Antibody variants against a putative pterin-4-alpha-carbinolamine dehydratase

Target, whose residues are written without a prefix: MSTLTVDELVRKKCSPCEGGIPPVPADEARALLTHIEGWKLADDGTRIKRSWTAKNFMAAIDFFNKVAELAEQDGHHPDLHLEGYRNVSIELWTHAIGGLSENDFILAAKINQLPIKIKK

Starting antibody Fv, with heavy (H:) and light (L:) chains each numbered sequentially: VH: QVQLQQSGAELMNPGASVKISCKSTGYPVEFQYTEWVKQRPGHGLEWMGEILAIINDRNHNEKFKGKAIFTADASSNTAYMELSSLTSEDSAVYYCARPKPGSYDYLAYWGQGTLVTVSA VL: DVLMTQTPLSLPVSLGDQASISCRSSQTLLYDDDFDDLEWYLQKPGQSPKLLIYKASNRESGVPDRVSGSGSGTDFTLKISRVEAEDLGVYYCFQTYSLPDTFGGGTKLEIK

The predicted pose of the binder on its target:
Amino acid sequence: MSTLTVDELVRKKCSPCEGGIPPVPADEARALLTHIEGWKLADDGTRIKRSWTAKNFMAAIDFFNKVAELAEQDGHHPDLHLEGYRNVSIELWTHAIGGLSENDFILAAKINQLPIKIKK
Amino acid sequence: QVQLQQSGAELMNPGASVKISCKSTGYPVEFQYTEWVKQRPGHGLEWMGEILAIINDRNHNEKFKGKAIFTADASSNTAYMELSSLTSEDSAVYYCARPKPGSYDYLAYWGQGTLVTVSA
Amino acid sequence: DVLMTQTPLSLPVSLGDQASISCRSSQTLLYDDDFDDLEWYLQKPGQSPKLLIYKASNRESGVPDRVSGSGSGTDFTLKISRVEAEDLGVYYCFQTYSLPDTFGGGTKLEIK
């Protein structure tokens, strides 16, 4: 499973990730992220993150509700951050392995499809 | 590139029901709104409502509550609008439209329209 | 509901003319002094509507520079600096600030 397209990722469903499975290597993560707009790999290679400036507080909350429904459907949950009432960021990682799994990239690609009213 | 392909023209009897399809290619139906627009001959465009399938969110123009039902099927990547209790007032071209992925407001993609004609 | 009023209803022109179409909303479409939830669409005869302008002034990809949008709050204008044959049709403004979303009544750009 070397490199998946965004279309392939959004068609997949997250599956449980067992401990002991090696994390996605940083070079593979970078390759996937070339197709998944706006997500950046953390310096230590263990997380991916995207940020938005929402139009206002309610736009940020509405976006998080859409992300929450998606996360519940897939059984994989991101870290959600809201700061300064409209500055949104989402981090993805897999707790069971302390790093990145395919699930993190599946959810990133799906989150990118969701509607958000953004500033500018 | 996203394309929206609508089902063909329909000639219907009064009192019947019709289901119009809107198949998307290039981007999943369930993660973004599908909008429905009516255009009667000699009239302008009229927003009927929308569906965001992942959260089961449906918003209707009040004029069309009870007339139109919006659904989506992720496996076929198709949105549907069902019109019930057809009258001559329902004779129109019906469009589906969708915003760009990760956007909210502006309808970048339009179906070709579906002509519904209700006989007298 | 947000009422969208377009003027004129019909705009006869000669090719090469400048055209100007007004759209007024019954309430502000401006979010937090940032952008307006106002779009412009063109429907050519026998075709689906096509997005021209979003956020009141941003041109969609493939829309020529002679087509521009301006205005904010409640008053919006679409201008065509030099009308060409492919510009003919019915122009609609559209607001997504408040549900239900509403179109203006349309302005038909046609040859004199």
């Amino acid at each position: 499973m070397s490199t998946l397209t965004v279309d392939e990722l959004v068609r997949k469903k997250c599956s449980p990730c067992e401990g002991g499975i090696p994390p996605v290597p940083a070079d593979e993560a970078r390759a996937l992220l070339t197709h998944i707009e706006g997500w950046k790999l953390a310096d230590d290679g263990t997380r991916i993150k995207r940020s938005w400036t929402a139009k206002n507080f309610m736009a940020a909350i509405d976006f998080f509700n859409k992300v929450a429904e998606l996360a519940e459907q897939d059984g994989h949950h991101p870290d959600l951050h809201l700061e300064g009432y409209r500055n949104v960021s989402i981090e993805l990682w897999t707790h069971a392995i302390g790093g990145l799994s395919e699930n993190d990239f599946i959810l990133a690609a799906k989150i990118n499809q969701l509607p958000i009213k953004i500033k500018k | 590139q996203v394309q929206l392909q609508q089902s063909g023209a329909e000639l219907m009897n009064p009192g019947a029901s019709v289901k119009i399809s809107c198949k998307s290619t290039g981007y999943p139906v369930e993660f973004q709104y599908t909008e429905w627009v009516k255009q009667r001959p000699g009239h302008g465009l009229e927003w009927m409502g929308e569906i965001l399938a992942i959260i089961n969110d449906r918003n209707h123009n009040e004029k069309f509550k009870g007339k139109a039902i919006f659904t989506a099927d992720a496996s076929s990547n198709t949105a549907y609008m069902e019109l019930s209790s057809l009258t001559s007032e329902d004779s129109a071209v019906y469009y589906c439209a969708r915003p760009k992925p990760g956007s909210y407001d502006y309808l970048a993609y339009w179906g070709q329209g579906t002509l519904v004609t209700v006989s007298a | 509901d947000v009422l969208m009023t377009q003027t004129p209803l019909s705009l006869p022109v000669s090719l090469g003319d400048q055209a100007s179409i007004s759209c007024r909303s019954s309430q502000t479409l401006l979010y937090d002094d940032d952008f307006d939830d106002l779009e412009w669409y063109l429907q050519k005869p026998g075709q689906s509507p096509k997005l021209l302008i979003y956020k009141a002034s941003n041109r969609e990809s493939g829309v020529p520079d002679r087509v521009s949008g301006s205005g904010s709050g409640t008053d919006f204008t679409l201008k065509i600096s030099r009308v060409e044959a492919e510009d003919l049709g019915v122009y609609y403004c559209f607001q997504t600030y408040s549900l239900p979303d509403t179109f203006g009544g349309g302005t038909k750009l046609e040859i004199k």

All structures and binding effects described here are inferred by computation, not observed in experiments.

1. What happens when H:Y33F in CDR-H1 is paired with H:Y104F in CDR-H3? Prediction: the variant underperforms in silico, and the starting design remains the incumbent. Both tyrosines lie against P115 in the target's C-terminal tail, and H:Y104 also reaches K117. Phenylalanine keeps each ring but removes its hydroxyl. The variant cannot be placed reliably, and the original contacts, which involve only packing, do not explain why.

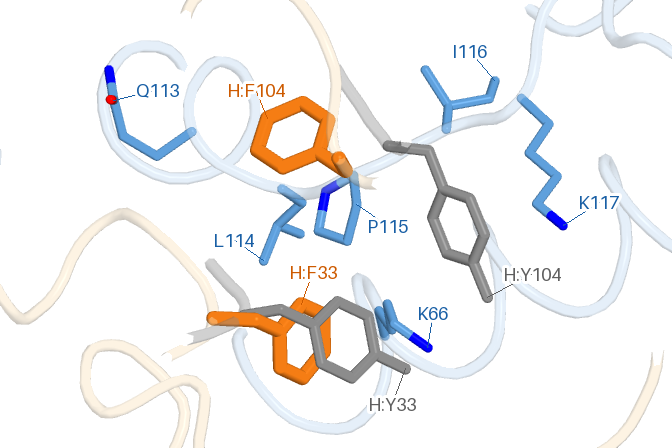
H:Y33F and H:Y104F near K66, P115 and K117, with old side chains in gray, new ones in orange and target residues in blue. The close-ups each come from a single predicted structure, whose polar contacts are dashed; the text goes by what most predictions agree on, which may be fewer bonds.

2. How does the design respond to H:Q32V in CDR-H1 and H:I54T in CDR-H2? Prediction: computed binding goes down, so neither is kept. H:Q32 only grazes Q113 and P115, while H:I54 rests on the helix residue L70. Threonine would bring a polar group to that leucine, and valine could constrain CDR-H1, but no dependable structure emerges to tell these possibilities apart.

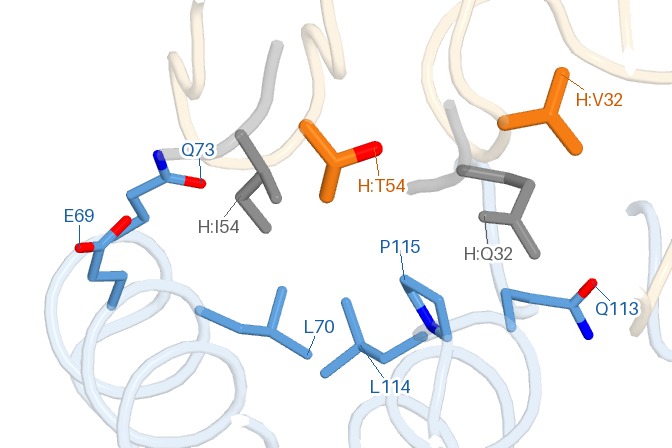
H:I54T and H:Q32V with L70, Q73, Q113 and P115.

3. What about H:F31Q in CDR-H1 with H:D105Y in CDR-H3? Prediction: the calculation disfavors the pair, and the incumbent stands. H:F31 spreads its ring across L70, K110 and Q113, and H:D105 forms a salt bridge with K117. The mutations remove a broad nonpolar surface and a complementary charge together. Either loss could be why the binding mode becomes uncertain.

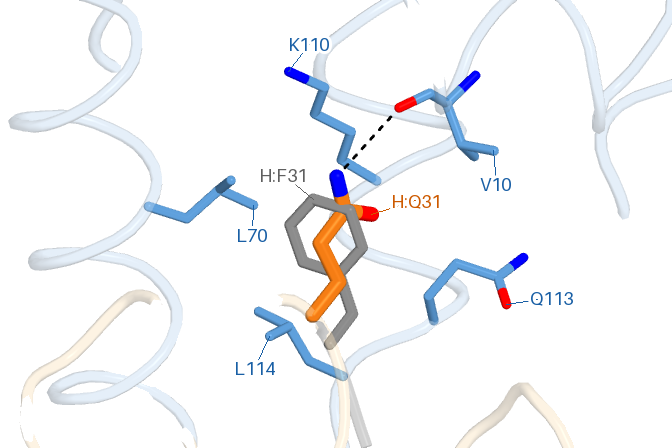
H:F31Q among V10, L70, K110 and Q113.

4. How does H:I55V in CDR-H2 fare alongside L:F35Y in CDR-L1? Prediction: this variant outperforms in silico and becomes the incumbent. The shorter H:V55 sits on E69 and L70, where isoleucine met K66 and E69. L:Y35 retains the packing on K55, adds K120 and makes a backbone hydrogen bond to K55. Elsewhere, K66 gains a hydrogen bond from H:Y33 and a salt bridge from H:D57, H:F31 replaces H:P28 on V10 while leaving K110, and H:G102 loses its backbone bond to Q113. The new polar contacts may outweigh the losses, though neither mutation can claim the gain alone.

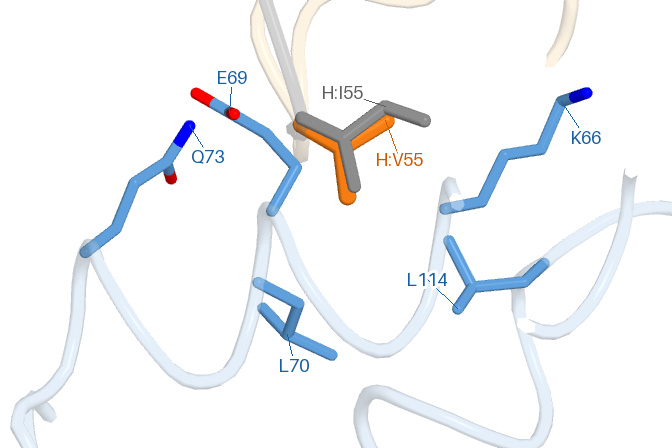
H:I55V beside K66, E69 and L70, with the old binder laid onto the new pose.

5. What follows from H:D57G in CDR-H2 and L:Y97F in CDR-L3? Prediction: computed binding drops sharply, and both are discarded. Glycine removes the carboxylate that pairs with K66 and makes the loop more flexible, whereas L:Y97 has no lasting contact with the target. The acid is the more obvious suspect, but without a trustworthy model of the complex this remains an inference.

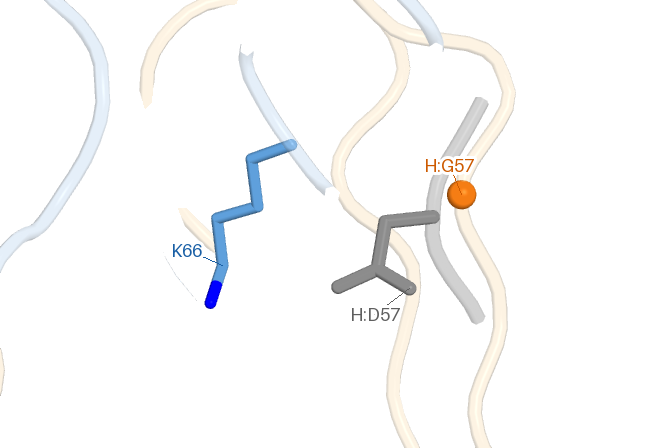
H:D57G next to K66.

6. Where do H:V55Q in CDR-H2 and H:Y104G in CDR-H3 take the design? Prediction: they are strongly disfavored by the calculation, leaving variant 4 as the incumbent. Glutamine puts a longer, polar side chain where valine fits against E69 and L70. Glycine removes the side chain resting on P115 and may loosen CDR-H3. The antibody no longer settles into a clear position on the target.

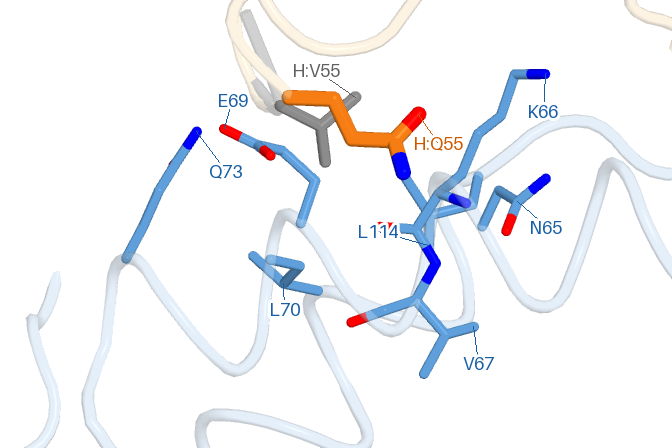
H:V55Q near K66, E69 and L70, with the variant laid onto the earlier design's pose.

7. What if H:Y33E in CDR-H1 accompanies the reversion L:Y35F in CDR-L1? Prediction: the variant underperforms badly in silico and is dropped. H:Y33 hydrogen-bonds to K66 and packs against both K66 and P115. Glutamate might attract the lysine, but it offers no ring to cover the proline. L:Y35, which lies on K55 and K120, loses its hydroxyl at the same time. The resulting complex is too uncertain to apportion the damage.

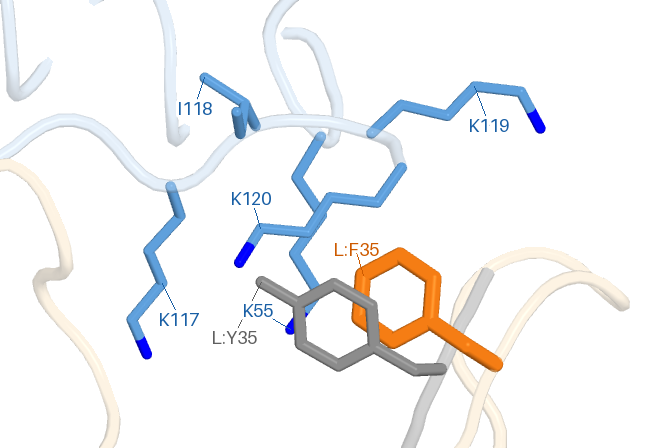
L:Y35F with K55 and the stretch from K117 to K120.

8. How do H:D57E in CDR-H2 and H:Y104A in CDR-H3 compare with the incumbent? Prediction: the calculation favors them, and both are carried forward. H:E57 only brushes K66, where aspartate made a salt bridge, and H:A104 packs on K117 instead of P115. H:Y33 also loses its hold on K66, while H:P28 returns to V10 and H:F31 moves back to L70 and K110. This reseating may help, though the contacts give no clear reason for the gain. An aromatic ring at H:104 is evidently not required.

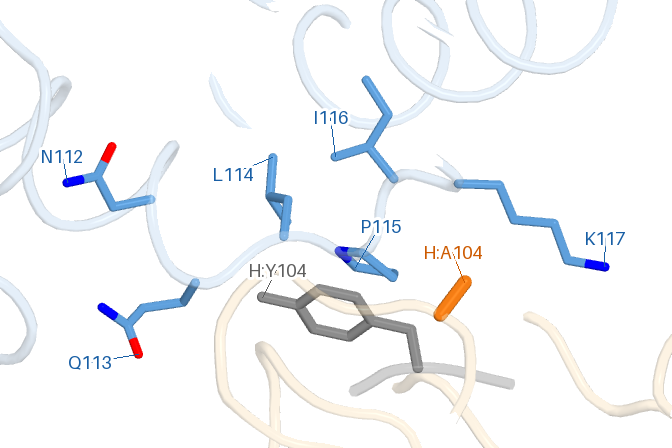
H:Y104A beside P115, I116 and K117.

9. What is the effect of H:G102S in CDR-H3 with L:Y35R in CDR-L1? Prediction: computed binding goes down, so variant 8 stays. H:G102 makes backbone hydrogen bonds with N112 and Q113, whereas serine holds no steady contact. L:Y35 packs on K55, K119 and K120 and bonds to the I118 backbone, but arginine merely skims K120, plausibly repelled by the lysines. The salt bridge from L:D37 to K117 also goes, and renewed bonds from H:Y33 and H:E57 to K66 apparently cannot compensate.

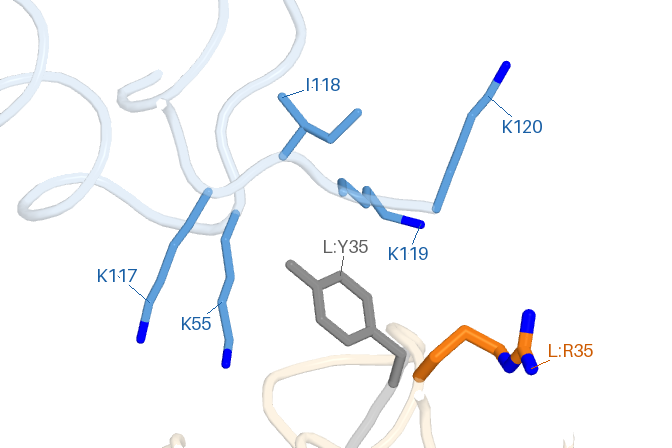
L:Y35R among K55, I118, K119 and K120.

10. What comes of H:L52R in CDR-H2 and L:D33Q in CDR-L1? Prediction: the pair is heavily disfavored by the calculation, and the incumbent is unchanged. H:L52 packs on K66 and P115, so arginine would bring a positive charge close to a lysine. L:D33 has no regular partner, but removing its charge also makes the binder more positive opposite a lysine-rich surface. Repulsion is a reasonable guess, with no reliable complex to confirm it.

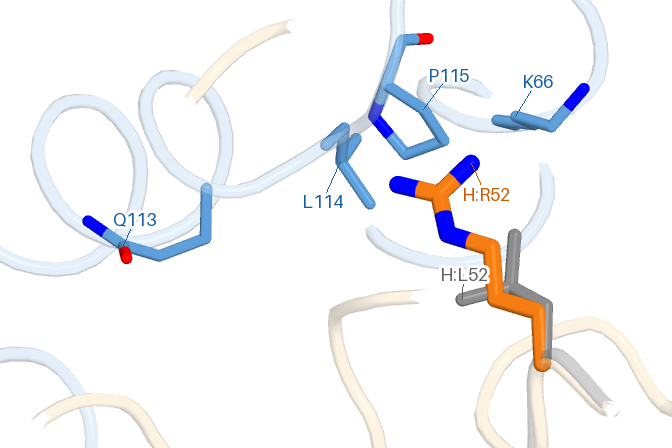
H:L52R near K66 and P115, with the variant laid onto the earlier design's pose.

11. How is the combination of H:G26P in CDR-H1 and H:E57W in CDR-H2 judged? Prediction: computed binding falls steeply, and neither is adopted. H:G26 sits at the fringe, near D7 and R11, and proline would restrict its backbone. Tryptophan replaces the acid near K66 with a bulky, neutral ring. Either could account for the failure to find a well-defined binding mode.

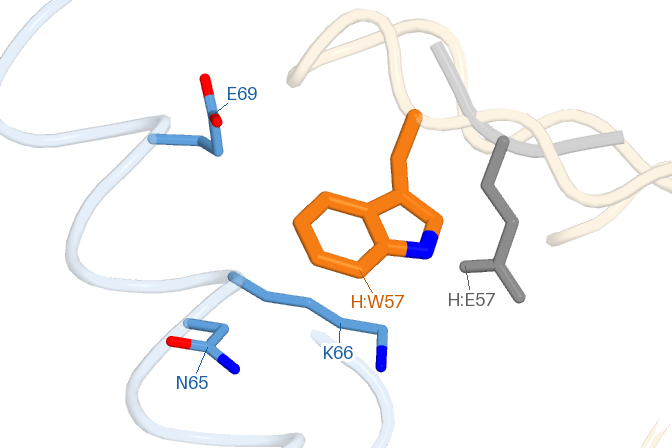
H:E57W by N65, K66 and E69.

12. What do H:E57T in CDR-H2 and L:D33E in CDR-L1 do? Prediction: they underperform in silico, so the incumbent holds. Threonine gives up the slight contact with K66, and neither acid at L:33 engages the target steadily. H:I54 loses a backbone bond to Q73 and takes over from H:V55 on E69, while H:G102 gains a backbone bond with I116. Read with variants 5 and 11, this suggests that an acid at H:57 is useful even when its contact is loose.

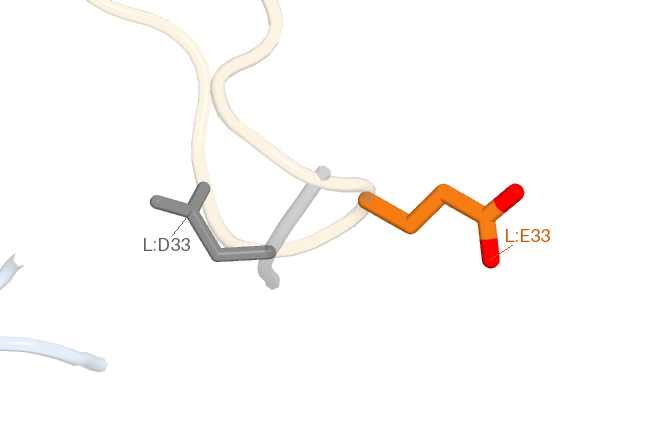
L:D33E with the old binder laid onto the new pose and no target residue close enough to be drawn.

13. What results from H:P28R in CDR-H1 together with H:L52I in CDR-H2? Prediction: computed binding goes up substantially, making this the new incumbent. H:R28 packs on V10 as proline did, despite bringing its charge near R11. H:I52 keeps leucine's contacts with K66 and P115, and H:E57 now forms a salt bridge with K66. Isoleucine's branching may help organize that site, or removing proline may relax CDR-H1, but the contacts hardly explain so large a gain.

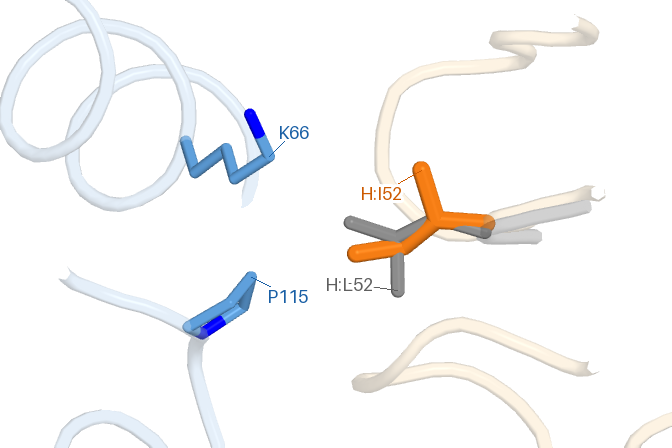
H:L52I with K66 and P115.

14. How does H:G102S in CDR-H3 perform when paired with L:Y31E in CDR-L1? Prediction: the variant is disfavored by the calculation and set aside. Glycine's backbone bonds with N112, Q113 and I116, but serine retains only I116, and neighboring H:P101 leaves Q113. L:E31 preserves the hydrogen bond to N56 while losing the ring's packing on K55 and N56. As in variant 9, a side chain at H:102 seems to disturb the close approach of the backbones.

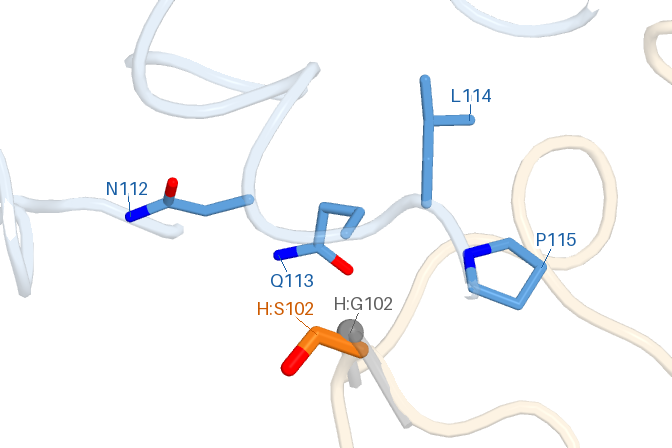
H:G102S alongside N112, Q113, L114 and P115.

15. What changes with H:I54A in CDR-H2 and H:P99G in CDR-H3? Prediction: the variant outperforms in silico and takes over as incumbent. Alanine gives up packing on L70 but keeps the backbone bond to Q73, and H:99 has no steady target contact before or after. H:Y33 regains its hydrogen bond and packing with K66 as H:I52 withdraws from it, H:F31 shifts from L70 to V10, and H:G102 releases N112. A smaller side chain or a freer CDR-H3 may permit a better fit. Large hydrophobic bulk at H:54 appears dispensable.

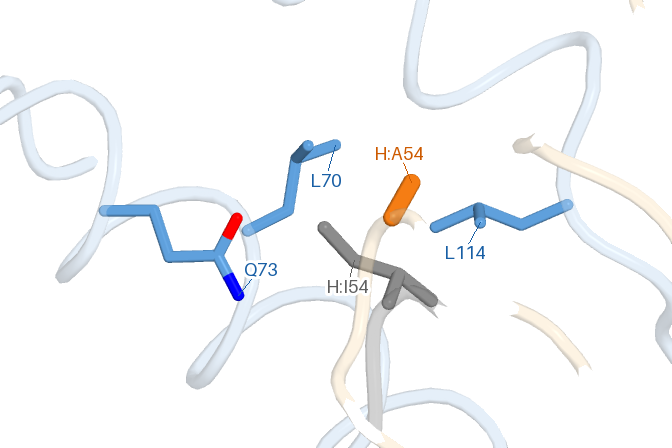
H:I54A near L70, Q73 and L114.

16. What happens with H:R28N in CDR-H1 and the reversion H:V55I in CDR-H2? Prediction: computed binding goes down, and both are rejected. Asparagine keeps V10 but loses arginine's packing on R11, with no net benefit from removing the like charge. Isoleucine adds L70 to valine's contacts with K66 and E69. H:F31 regains L70 and H:I52 regains K66, but H:P101 slips off Q113. Extra packing on the helix may come at the expense of the fit at CDR-H3.

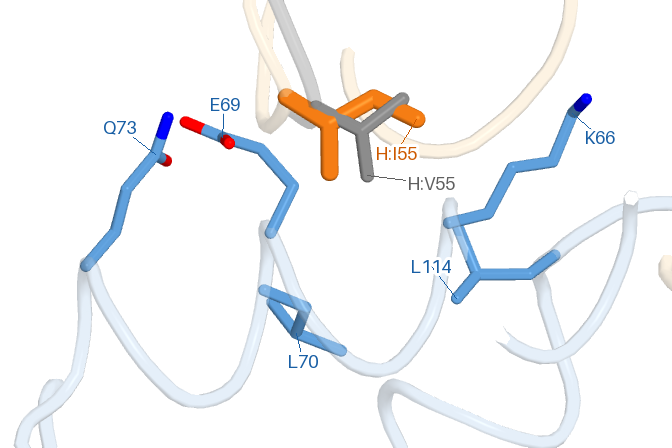
H:V55I against K66, E69 and L70.

17. How do H:F31Y in CDR-H1 and H:G102A in CDR-H3 fare? Prediction: they underperform in silico, and the incumbent is retained. Tyrosine keeps the packing on V10, K110 and Q113 and adds a hydrogen bond to the V10 backbone. Alanine moves the backbone bond of H:102 from Q113 to I116. H:P101 loses Q113 and H:Q32 loses P115, although H:A104 gains P115 and H:D105 forms a salt bridge with K117. The echo of the serine variants points toward the loss of glycine, but the tyrosine is not tested separately.

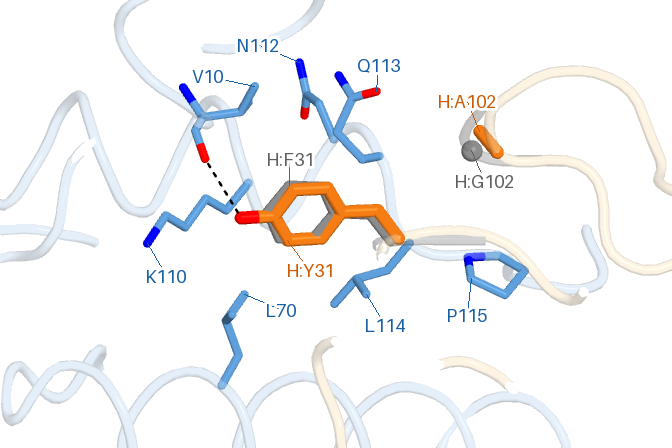
H:F31Y and H:G102A with V10, K110, N112 and Q113.

The best design is variant 15, which carries H:P28R, H:L52I, H:I54A, H:I55V, H:D57E, H:P99G, H:Y104A and L:F35Y. Its predicted binding is far better than that of the starting design, and its interface is modelled with confidence.

Final sequences: VH: QVQLQQSGAELMNPGASVKISCKSTGYRVEFQYTEWVKQRPGHGLEWMGEIIAAVNERNHNEKFKGKAIFTADASSNTAYMELSSLTSEDSAVYYCARGKPGSADYLAYWGQGTLVTVSA VL: DVLMTQTPLSLPVSLGDQASISCRSSQTLLYDDDYDDLEWYLQKPGQSPKLLIYKASNRESGVPDRVSGSGSGTDFTLKISRVEAEDLGVYYCFQTYSLPDTFGGGTKLEIK

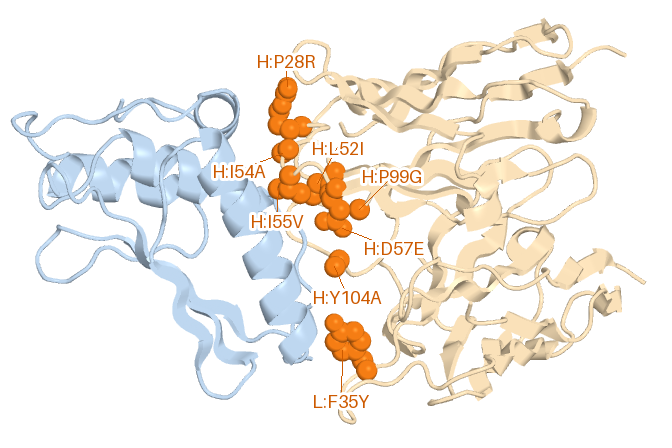
The whole final complex, with the target in pale blue, the binder in pale orange and side chains that differ from the start as orange spheres.

What does this target want from a binder? Every mutation is tested in a pair, so preferences at single positions are inferences. On the helices, the predictions favor H:F31 across V10, K110 and Q113, with H:R28 against V10 and R11. Around K66 they favor tyrosine at H:33, which also covers P115, and an acid at H:57. Compact nonpolar residues suit the rest of CDR-H2: isoleucine at H:52 on P115, alanine at H:54 with its backbone bonded to Q73, and valine at H:55 on K66 and E69.

Where the target's last helix runs into its tail, the predictions favor a close-fitting CDR-H3, with H:P101 and H:G102 at Q113 and H:A104 on I116 and K117. The lysine-rich loops are matched by light-chain rings and acids: L:Y31 on N56, L:Y35 and L:D34 on K55, K119 and K120, and L:D37 bridging K55 and K117, with L:T96 adding a backbone bond to K117.

The predictions argue against any side chain at H:102, a neutral residue at H:57, replacing the tyrosines at H:33 or L:35, polar residues at H:54 or H:55, and arginine facing the lysines at H:52 or L:35.